How does a small helical protein grip a surface that is greasy and charged at once? This site, on a glyoxalase/bleomycin resistance/dioxygenase family protein from Gammaproteobacteria, mixes phenylalanines, leucines and valines with acidic side chains. A binder has to cover the hydrophobic groups without stranding the charges, which give up favorable contact with water when buried. All structures and binding effects described here were computed, not measured.

Target sequence: MKPTAILIHVPNVAEGVVWYQQAFPQARAEYLPEFDFTLLHVGDFTIEVVQADEKVSEGKKGTVLYWQVKSLDAALEYLTSIGAKLYRGPMLIDGNNRMCQLEDPFGNLIGLKGQ

Starting design, a 72-residue minibinder: GMSLKDQTVEAVVNRDDEAAYRAFARFVKESGLSARAVIAQVKRRYKELTGKPTRDAGRQWYMLVMRYEALH

A model of the two together, with the target as the first chain:
Amino acid sequence: MKPTAILIHVPNVAEGVVWYQQAFPQARAEYLPEFDFTLLHVGDFTIEVVQADEKVSEGKKGTVLYWQVKSLDAALEYLTSIGAKLYRGPMLIDGNNRMCQLEDPFGNLIGLKGQ
Amino acid sequence: GMSLKDQTVEAVVNRDDEAAYRAFARFVKESGLSARAVIAQVKRRYKELTGKPTRDAGRQWYMLVMRYEALH
Repeated sequence: MKPTAILIHVPNVAEGVVWYQQAFPQARAEYLPEFDFTLLHVGDFTIEVVQADEKVSEGKKGTVLYWQVKSLDAALEYLTSIGAKLYRGPMLIDGNNRMCQLEDPFGNLIGLKGQ
Repeated sequence: GMSLKDQTVEAVVNRDDEAAYRAFARFVKESGLSARAVIAQVKRRYKELTGKPTRDAGRQWYMLVMRYEALH
């Protein structure tokens, strides 16, 4: 089994895509004009920003994907500078590794793991 | 009744993926157009009926066409 995508539910897709491109500058954005749809490629994995609705929406009550970063402090400083908010942590987990969770501007959580 | 184009749009609005695919696939087959040509018509109709930008359902347009092309 291999992870392939995460769907990020947001109230406004255009705003969500812009923010996630800023948040993940290493991602390769592929705009598909036929579908008016943007894929954010991180290797073979995609971040897919989609419209929230009554069935599935943004929130803090579910799964949190954790991303490996080199420096947790640098990533935290950057993401908060563009509108994320520290939600939980940082907490030490082993050696010099730490974890935290950030709230994106739409109310979803992003996990970070690193030194 | 409601046209297949309008049935597809309604199902997309309601987030009923299987109804959307059923209507879409039937529209492609009955029209004789490619799936990509049909999705262009469905997207225009979505904007007309809802007043919303087509990017609000971007992944749904993508999945309808990808599913159809994978099966046909």

The starting design met the target mainly through its fourth helix, with help from the third helix and from residues around the end of the first. Each round mutated the running best and was compared with it.

## Round 1: Arg59Gln and Tyr62Phe

Both mutations fell in the binder's fourth helix. Arg59 had lain against the target's Leu7, Phe37 and Val50 and formed a salt bridge with Glu48, while Tyr62 had touched target Leu32, Phe35 and Phe37. The pair brought a predicted loss.

Phe62 kept the tyrosine's contacts, but Gln59 reached only Phe37 and Val50. The missing salt bridge is a plausible cause, though the mutations were not separated.

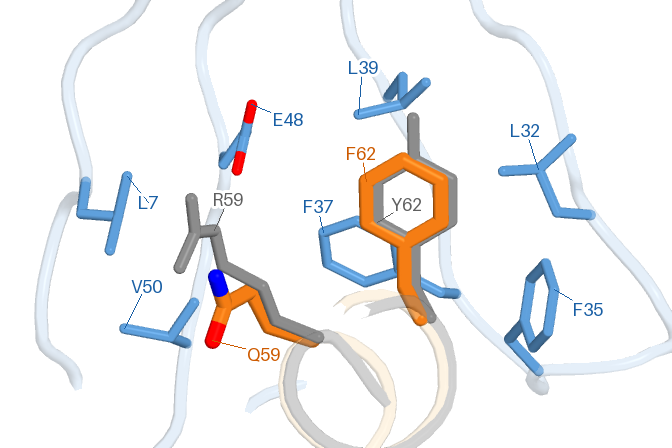
Arg59Gln and Tyr62Phe near target Leu7, Phe35, Phe37 and Glu48, with old side chains gray, new ones orange and target residues blue. These views use one predicted model apiece and draw its polar contacts as dashes; the discussion ignores those that don't recur across predictions.

## Round 2: Arg59Asn

The same arginine, spanning target Leu7, Phe37, Val50 and Glu48, was now replaced alone. The predicted loss was large.

Asn59 still touched Phe37 and Val50 but lost Leu7 and Glu48. Arginine probably suits this spot because its long stem can cover hydrophobic groups while its tip pairs with the acid. Asparagine also sits poorly in helices, which may have added to the cost.

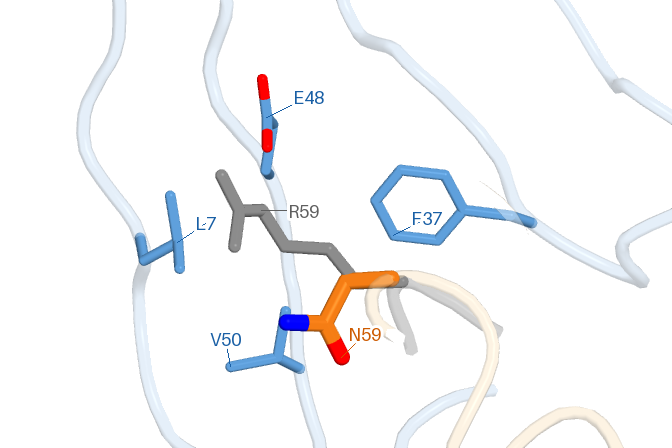
Arg59Asn with target Leu7, Phe37, Glu48 and Val50.

## Round 3: Arg15His and Lys43Arg

In the binder's loop, Arg15 had touched target Asp53 and Lys55, with a salt bridge to the former and a backbone hydrogen bond to the latter. Lys43, in the third helix, had hydrogen-bonded to the backbone of target Glu34. A predicted gain made this variant the running best.

His15 hydrogen-bonded to Asp53 and kept the backbone bond to Lys55, although binder Asn14 lost its own. Arg43 bonded to the backbone of both Pro33 and Glu34 and rested against Glu34 and Phe35. Arginine's broad tip may fit that target loop better, but either mutation could have contributed.

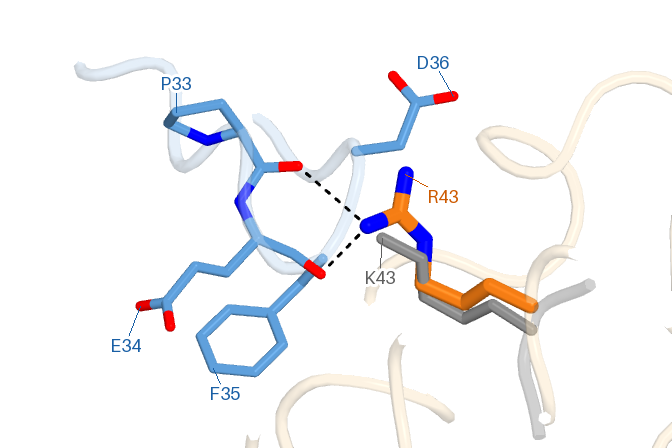
Lys43Arg beside target Pro33, Glu34 and Phe35.

## Round 4: Arg55Ser

The binder's Arg55, early in the fourth helix, had leaned on target Ala14 and Asp36 and made a backbone hydrogen bond to Asp36. Serine gave a predicted gain and was carried forward.

Ser55 kept only the backbone bond. Elsewhere, binder Ile39 now touched target Phe35, and binder Asp56 hydrogen-bonded to target Gln51. Removing bulk may have let the binder settle into a better position.

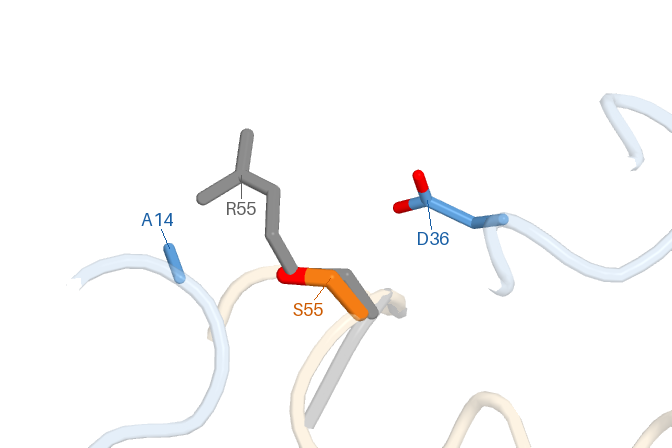
Arg55Ser next to target Ala14 and Asp36.

## Round 5: Ser55Val and Arg59Ala

Binder Ser55 had offered just its backbone bond to target Asp36, while Arg59 had linked the hydrophobic patch to target Glu48. This combination produced a predicted loss.

Val55 added contact with target Val13 and Asp36, but Ala59 lost Leu7 and Glu48, and binder Asp56 lost its bond to Gln51. The extra hydrophobic contact apparently could not make up for the missing interactions.

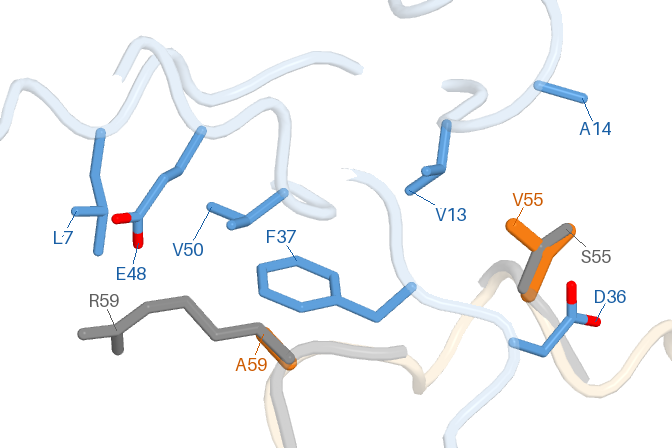
Ser55Val and Arg59Ala with target Leu7, Val13, Asp36 and Glu48.

## Round 6: His15Arg, Arg43Asn and Thr54Val

Binder His15 had bonded to target Asp53 and Lys55, Arg43 to the backbone of Pro33 and Glu34, and Thr54, in the fourth helix, to Asp36. Together the mutations caused a large predicted loss.

Arg15 regained its salt bridge and reached target Gln51, but no longer bonded to Lys55. Asn43 held only the Glu34 backbone. Val54 touched Asp36 without a hydroxyl to offer it, and leaving that acid against a nonpolar group was probably part of the cost.

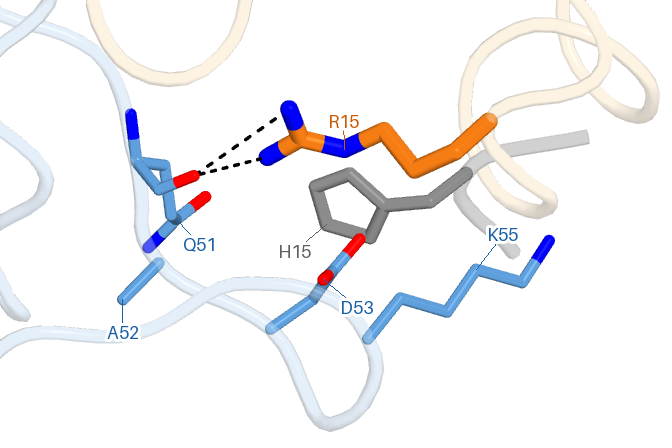
His15Arg near target Gln51, Asp53 and Lys55.

## Round 7: Gly58Phe

Gly58, in the binder's fourth helix, had only grazed target Phe35, Asp36 and Phe37. With phenylalanine came a large predicted loss.

The complex could not be modelled with confidence, so the new contacts are unknown. Most likely the helix passes too close to the target here to admit a ring.

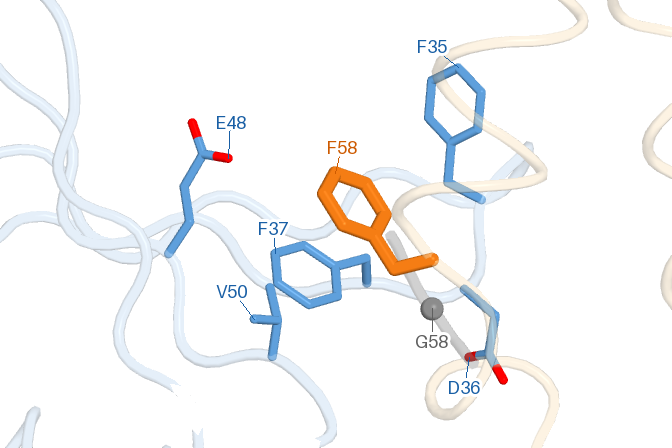
Gly58Phe with target Phe35, Asp36 and Phe37.

## Round 8: Ile39Met and Val65Arg

Ile39 in the binder's third helix and Val65 in its fourth had both rested on target Phe35. Replacing them led to a large predicted loss.

Both new residues still touched Phe35, and Arg65 added a salt bridge to target Glu34, while binder His15 lost its backbone bond to Lys55. The contacts hardly explain so large a drop. Compact branched side chains may simply fit around the ring better than long, flexible ones.

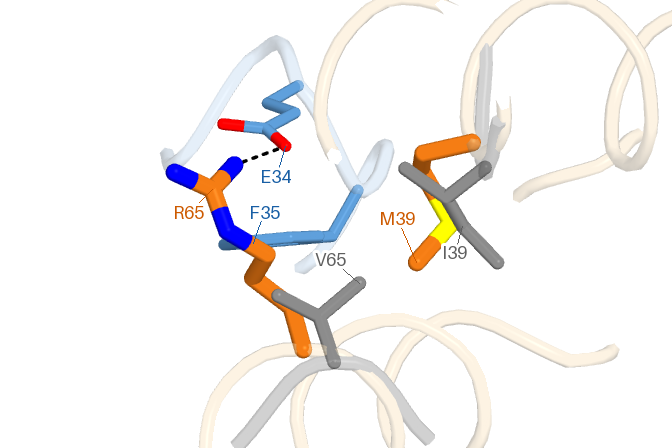
Ile39Met and Val65Arg around target Glu34 and Phe35.

## Round 9: His15Gly and Ser55Gln

The ring of binder His15 had touched and hydrogen-bonded to target Asp53, and binder Ser55 had bonded to Asp36 through its backbone. The outcome was a predicted loss.

Gly15 retained only the backbone bond to target Lys55. Gln55 spread over target Val13, Ala14 and Asp36, while binder Asp56 let go of Gln51. Losing the Asp53 bond, adding bulk at binder position 55, or both could be responsible.

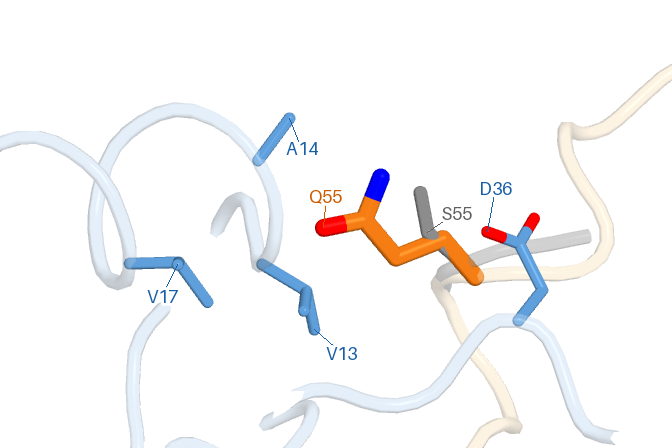
Ser55Gln against target Val13, Ala14 and Asp36.

## Round 10: Thr54Ile and Asp56Gly

Binder Thr54 and Asp56 had hydrogen-bonded to target Asp36 and Gln51, respectively. A large predicted loss followed.

Ile54 lay against Asp36 with no hydrogen bond, Gly56 scarcely reached the target, and binder Ile39 came away from Phe35. The start of the fourth helix seems to rely on polar anchors, although glycine may also have loosened the helix itself.

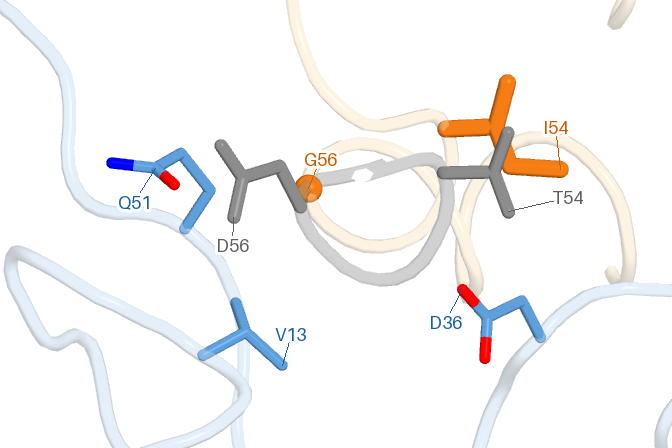
Thr54Ile and Asp56Gly with target Val13, Asp36 and Gln51.

## Round 11: Thr54Val, Ser55Asn and Trp61Arg

The binder's Thr54 and Ser55 had both bonded to target Asp36, and Trp61, farther along the helix, had lain against Phe35. This set gave a large predicted loss.

No reliable binding arrangement emerged, leaving no contacts to interpret. Removing a hydroxyl beside the acid while putting a charge beside the aromatic ring may have disturbed too much at once.

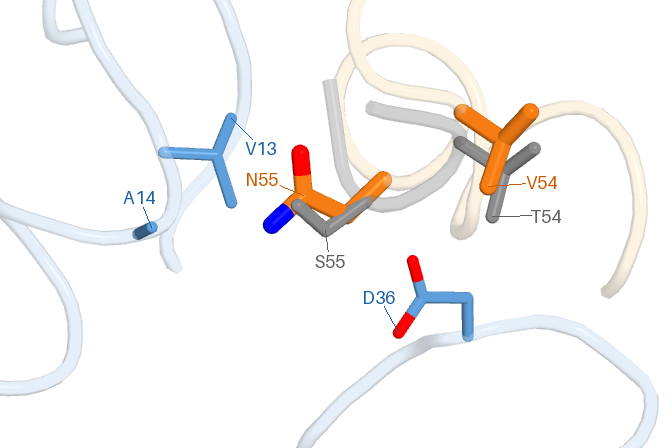
Thr54Val and Ser55Asn near target Val13, Ala14 and Asp36.

## Round 12: Gly1Ser, Val13Ala and Asp16Glu

None of these binder residues had made steady contact with the target: Gly1 sat at the chain's start, Val13 in the first helix and Asp16 in the following loop. The trio delivered a predicted gain and became part of the running best.

Ser1 and Ala13 made no steady contact either, and Glu16 just brushed target Lys55. The contacts do not explain the gain, though a longer acid near that lysine or alanine's preference for helices might have helped.

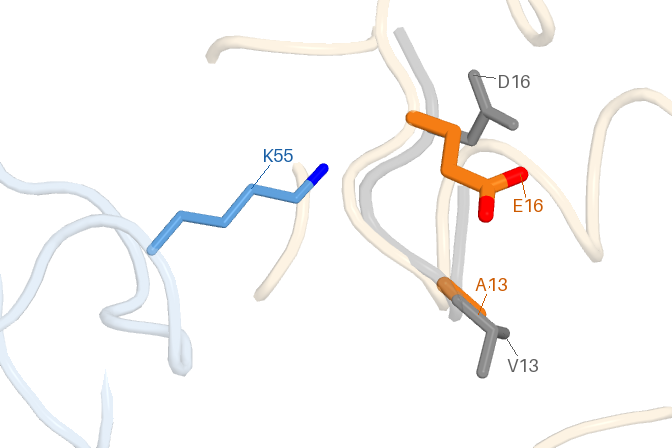
Val13Ala and Asp16Glu, shown with target Lys55.

## Round 13: Arg36Lys and Thr54Ser

Arg36, in the binder's third helix, had lain along target Glu34 and formed a salt bridge with it. Binder Thr54 had hydrogen-bonded to target Asp36. These conservative swaps resulted in a predicted loss.

Both polar interactions survived, but Lys36 no longer nestled against Glu34. Shape may matter as well as charge, whether through arginine's flat tip or threonine's methyl group.

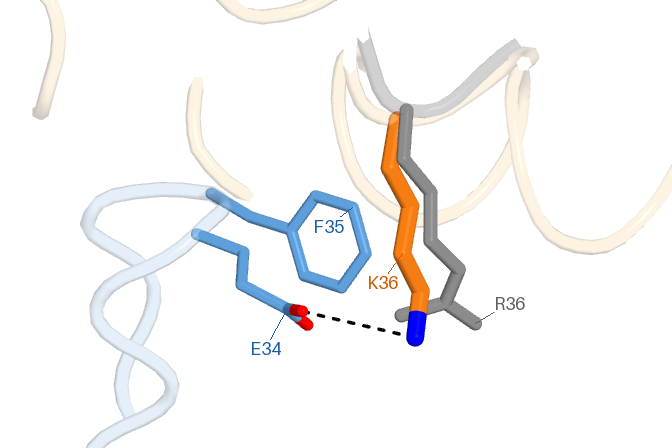
Arg36Lys beside target Glu34 and Phe35.

## Round 14: His15Ser, Leu49Ala and Trp61Phe

Binder His15 had bonded to target Asp53 and Lys55, and Trp61 had touched Phe35. Leu49, in the third helix, had no steady target contact. Predicted binding was essentially unchanged, and the running best stayed in place.

Ser15 preserved histidine's hydrogen bonds, Phe61 still met Phe35, and Ala49 stayed clear of the target. Binder Glu16 gained a salt bridge to Lys55. The replacements seem to have done the same jobs, though small gains and losses could have cancelled.

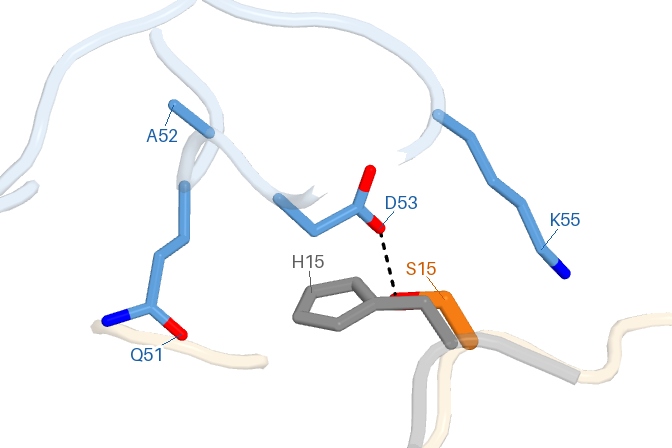
His15Ser near target Asp53 and Lys55.

## Round 15: Ser55Thr

This mutation added a methyl group to binder Ser55, whose contact had been the backbone bond to target Asp36. It brought a predicted loss.

Thr55 kept the bond and also pressed against Asp36. As with arginine here, more contact did not help, which suggests that this position favors a very small side chain.

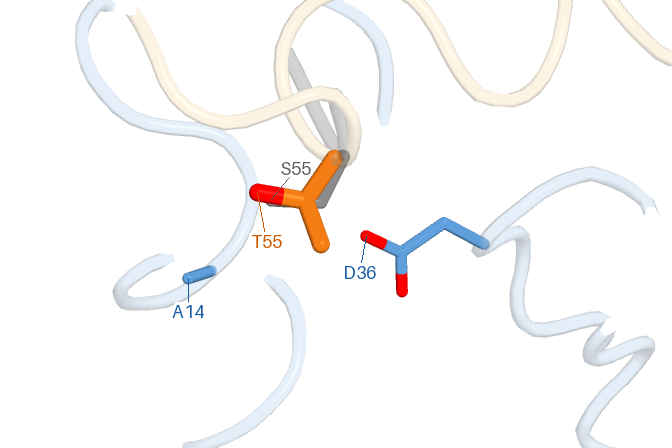
Ser55Thr next to target Ala14 and Asp36.

## Round 16: Glu16Leu and Arg59Asn

Binder Glu16 had been at the edge of contact with target Lys55, and Arg59 had engaged Leu7, Phe37, Val50 and Glu48. The result was a large predicted loss.

Leu16 found no steady partner, and Asn59 again lost Leu7 and Glu48. Since Arg59Asn was so costly alone in round 2, it could account for this outcome without any effect from the leucine.

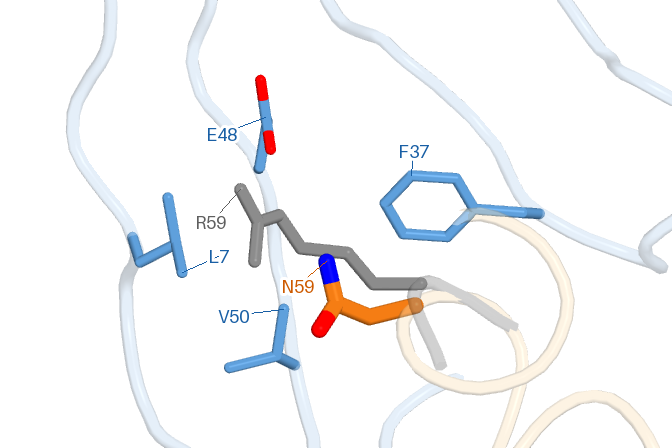
Arg59Asn among target Leu7, Phe37, Glu48 and Val50.

## Round 17: His15Phe, Arg36Ile and Ser55Arg

Binder His15 had bonded to target Asp53 and Lys55, Arg36 had paired with Glu34, and Ser55 had bonded to Asp36. The mutations added up to a large predicted loss.

Phe15 touched Gln51 and Asp53 without hydrogen bonds, and Ile36 traded the salt bridge for contact with Phe35. Arg55 returned to target Ala14 and Asp36, and binder Asp56 lost Gln51. Hydrophobic contact was apparently a poor substitute for polar partners, and undoing round 4 probably hurt too.

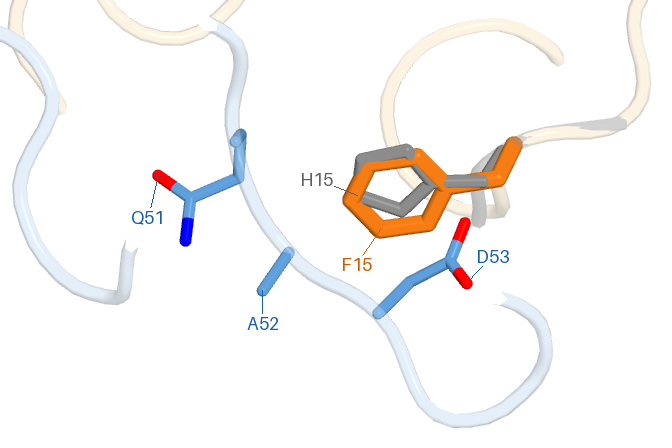
His15Phe with target Gln51, Ala52 and Asp53.

## Round 18: Arg36His, Arg43Lys and Trp61Ile

Binder Arg36 had formed the salt bridge to target Glu34, Arg43 had held the loop from Pro33 to Phe35, and Trp61 had rested on Phe35. The predicted loss was large.

His36 hydrogen-bonded to Glu34 in place of the salt bridge, and Lys43 kept its bonds to the target backbone. Ile61 still touched Phe35, but Lys43 and Ile39 did not. Binder Asp56 gained a bond to the backbone of target Val13, which presumably could not offset a weaker hold around Glu34 and Phe35.

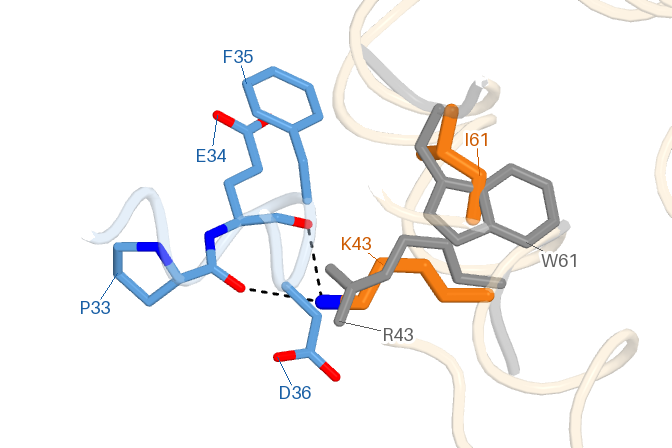
Arg43Lys and Trp61Ile around target Pro33, Glu34 and Phe35.

## What this target wants

The best design overall came from round 12 and carried Gly1Ser, Val13Ala, Arg15His, Asp16Glu, Lys43Arg and Arg55Ser. It showed a large predicted gain over the start, with a confidently modelled interface.

Final design: SMSLKDQTVEAVANHEDEAAYRAFARFVKESGLSARAVIAQVRRRYKELTGKPTSDAGRQWYMLVMRYEALH

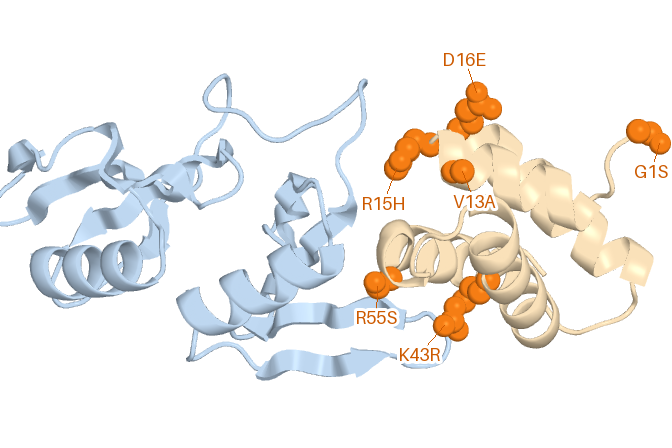
The final complex, with the target pale blue, the binder pale orange and side chains that differ from the start as orange spheres.

The predictions favor a snug cover for target Phe35, supplied by binder Ile39, Trp61, Tyr62, Val65 and Met66, with Tyr62 also reaching Leu32 and Phe37. Phenylalanine appeared acceptable at binder position 61. The clearest evidence, from single mutations, favors arginine at 59 to span the hydrophobic patch and target Glu48, serine at 55, and glycine at 58, where room seems scarce.

Evidence for the polar rim came from combined mutations and is less certain. It favors binder arginines at 36 and 43 for target Glu34 and its loop, threonine at 54 for target Asp36, aspartate at 56 for Gln51, and histidine or serine at 15 for Asp53.

The predictions argue against shortening Arg59, adding bulk at binder positions 55 or 58, and replacing the partners of the target's acids with hydrophobic residues. They favor hydrophobic side chains over the target's rings and well-fitted polar ones beside its charges.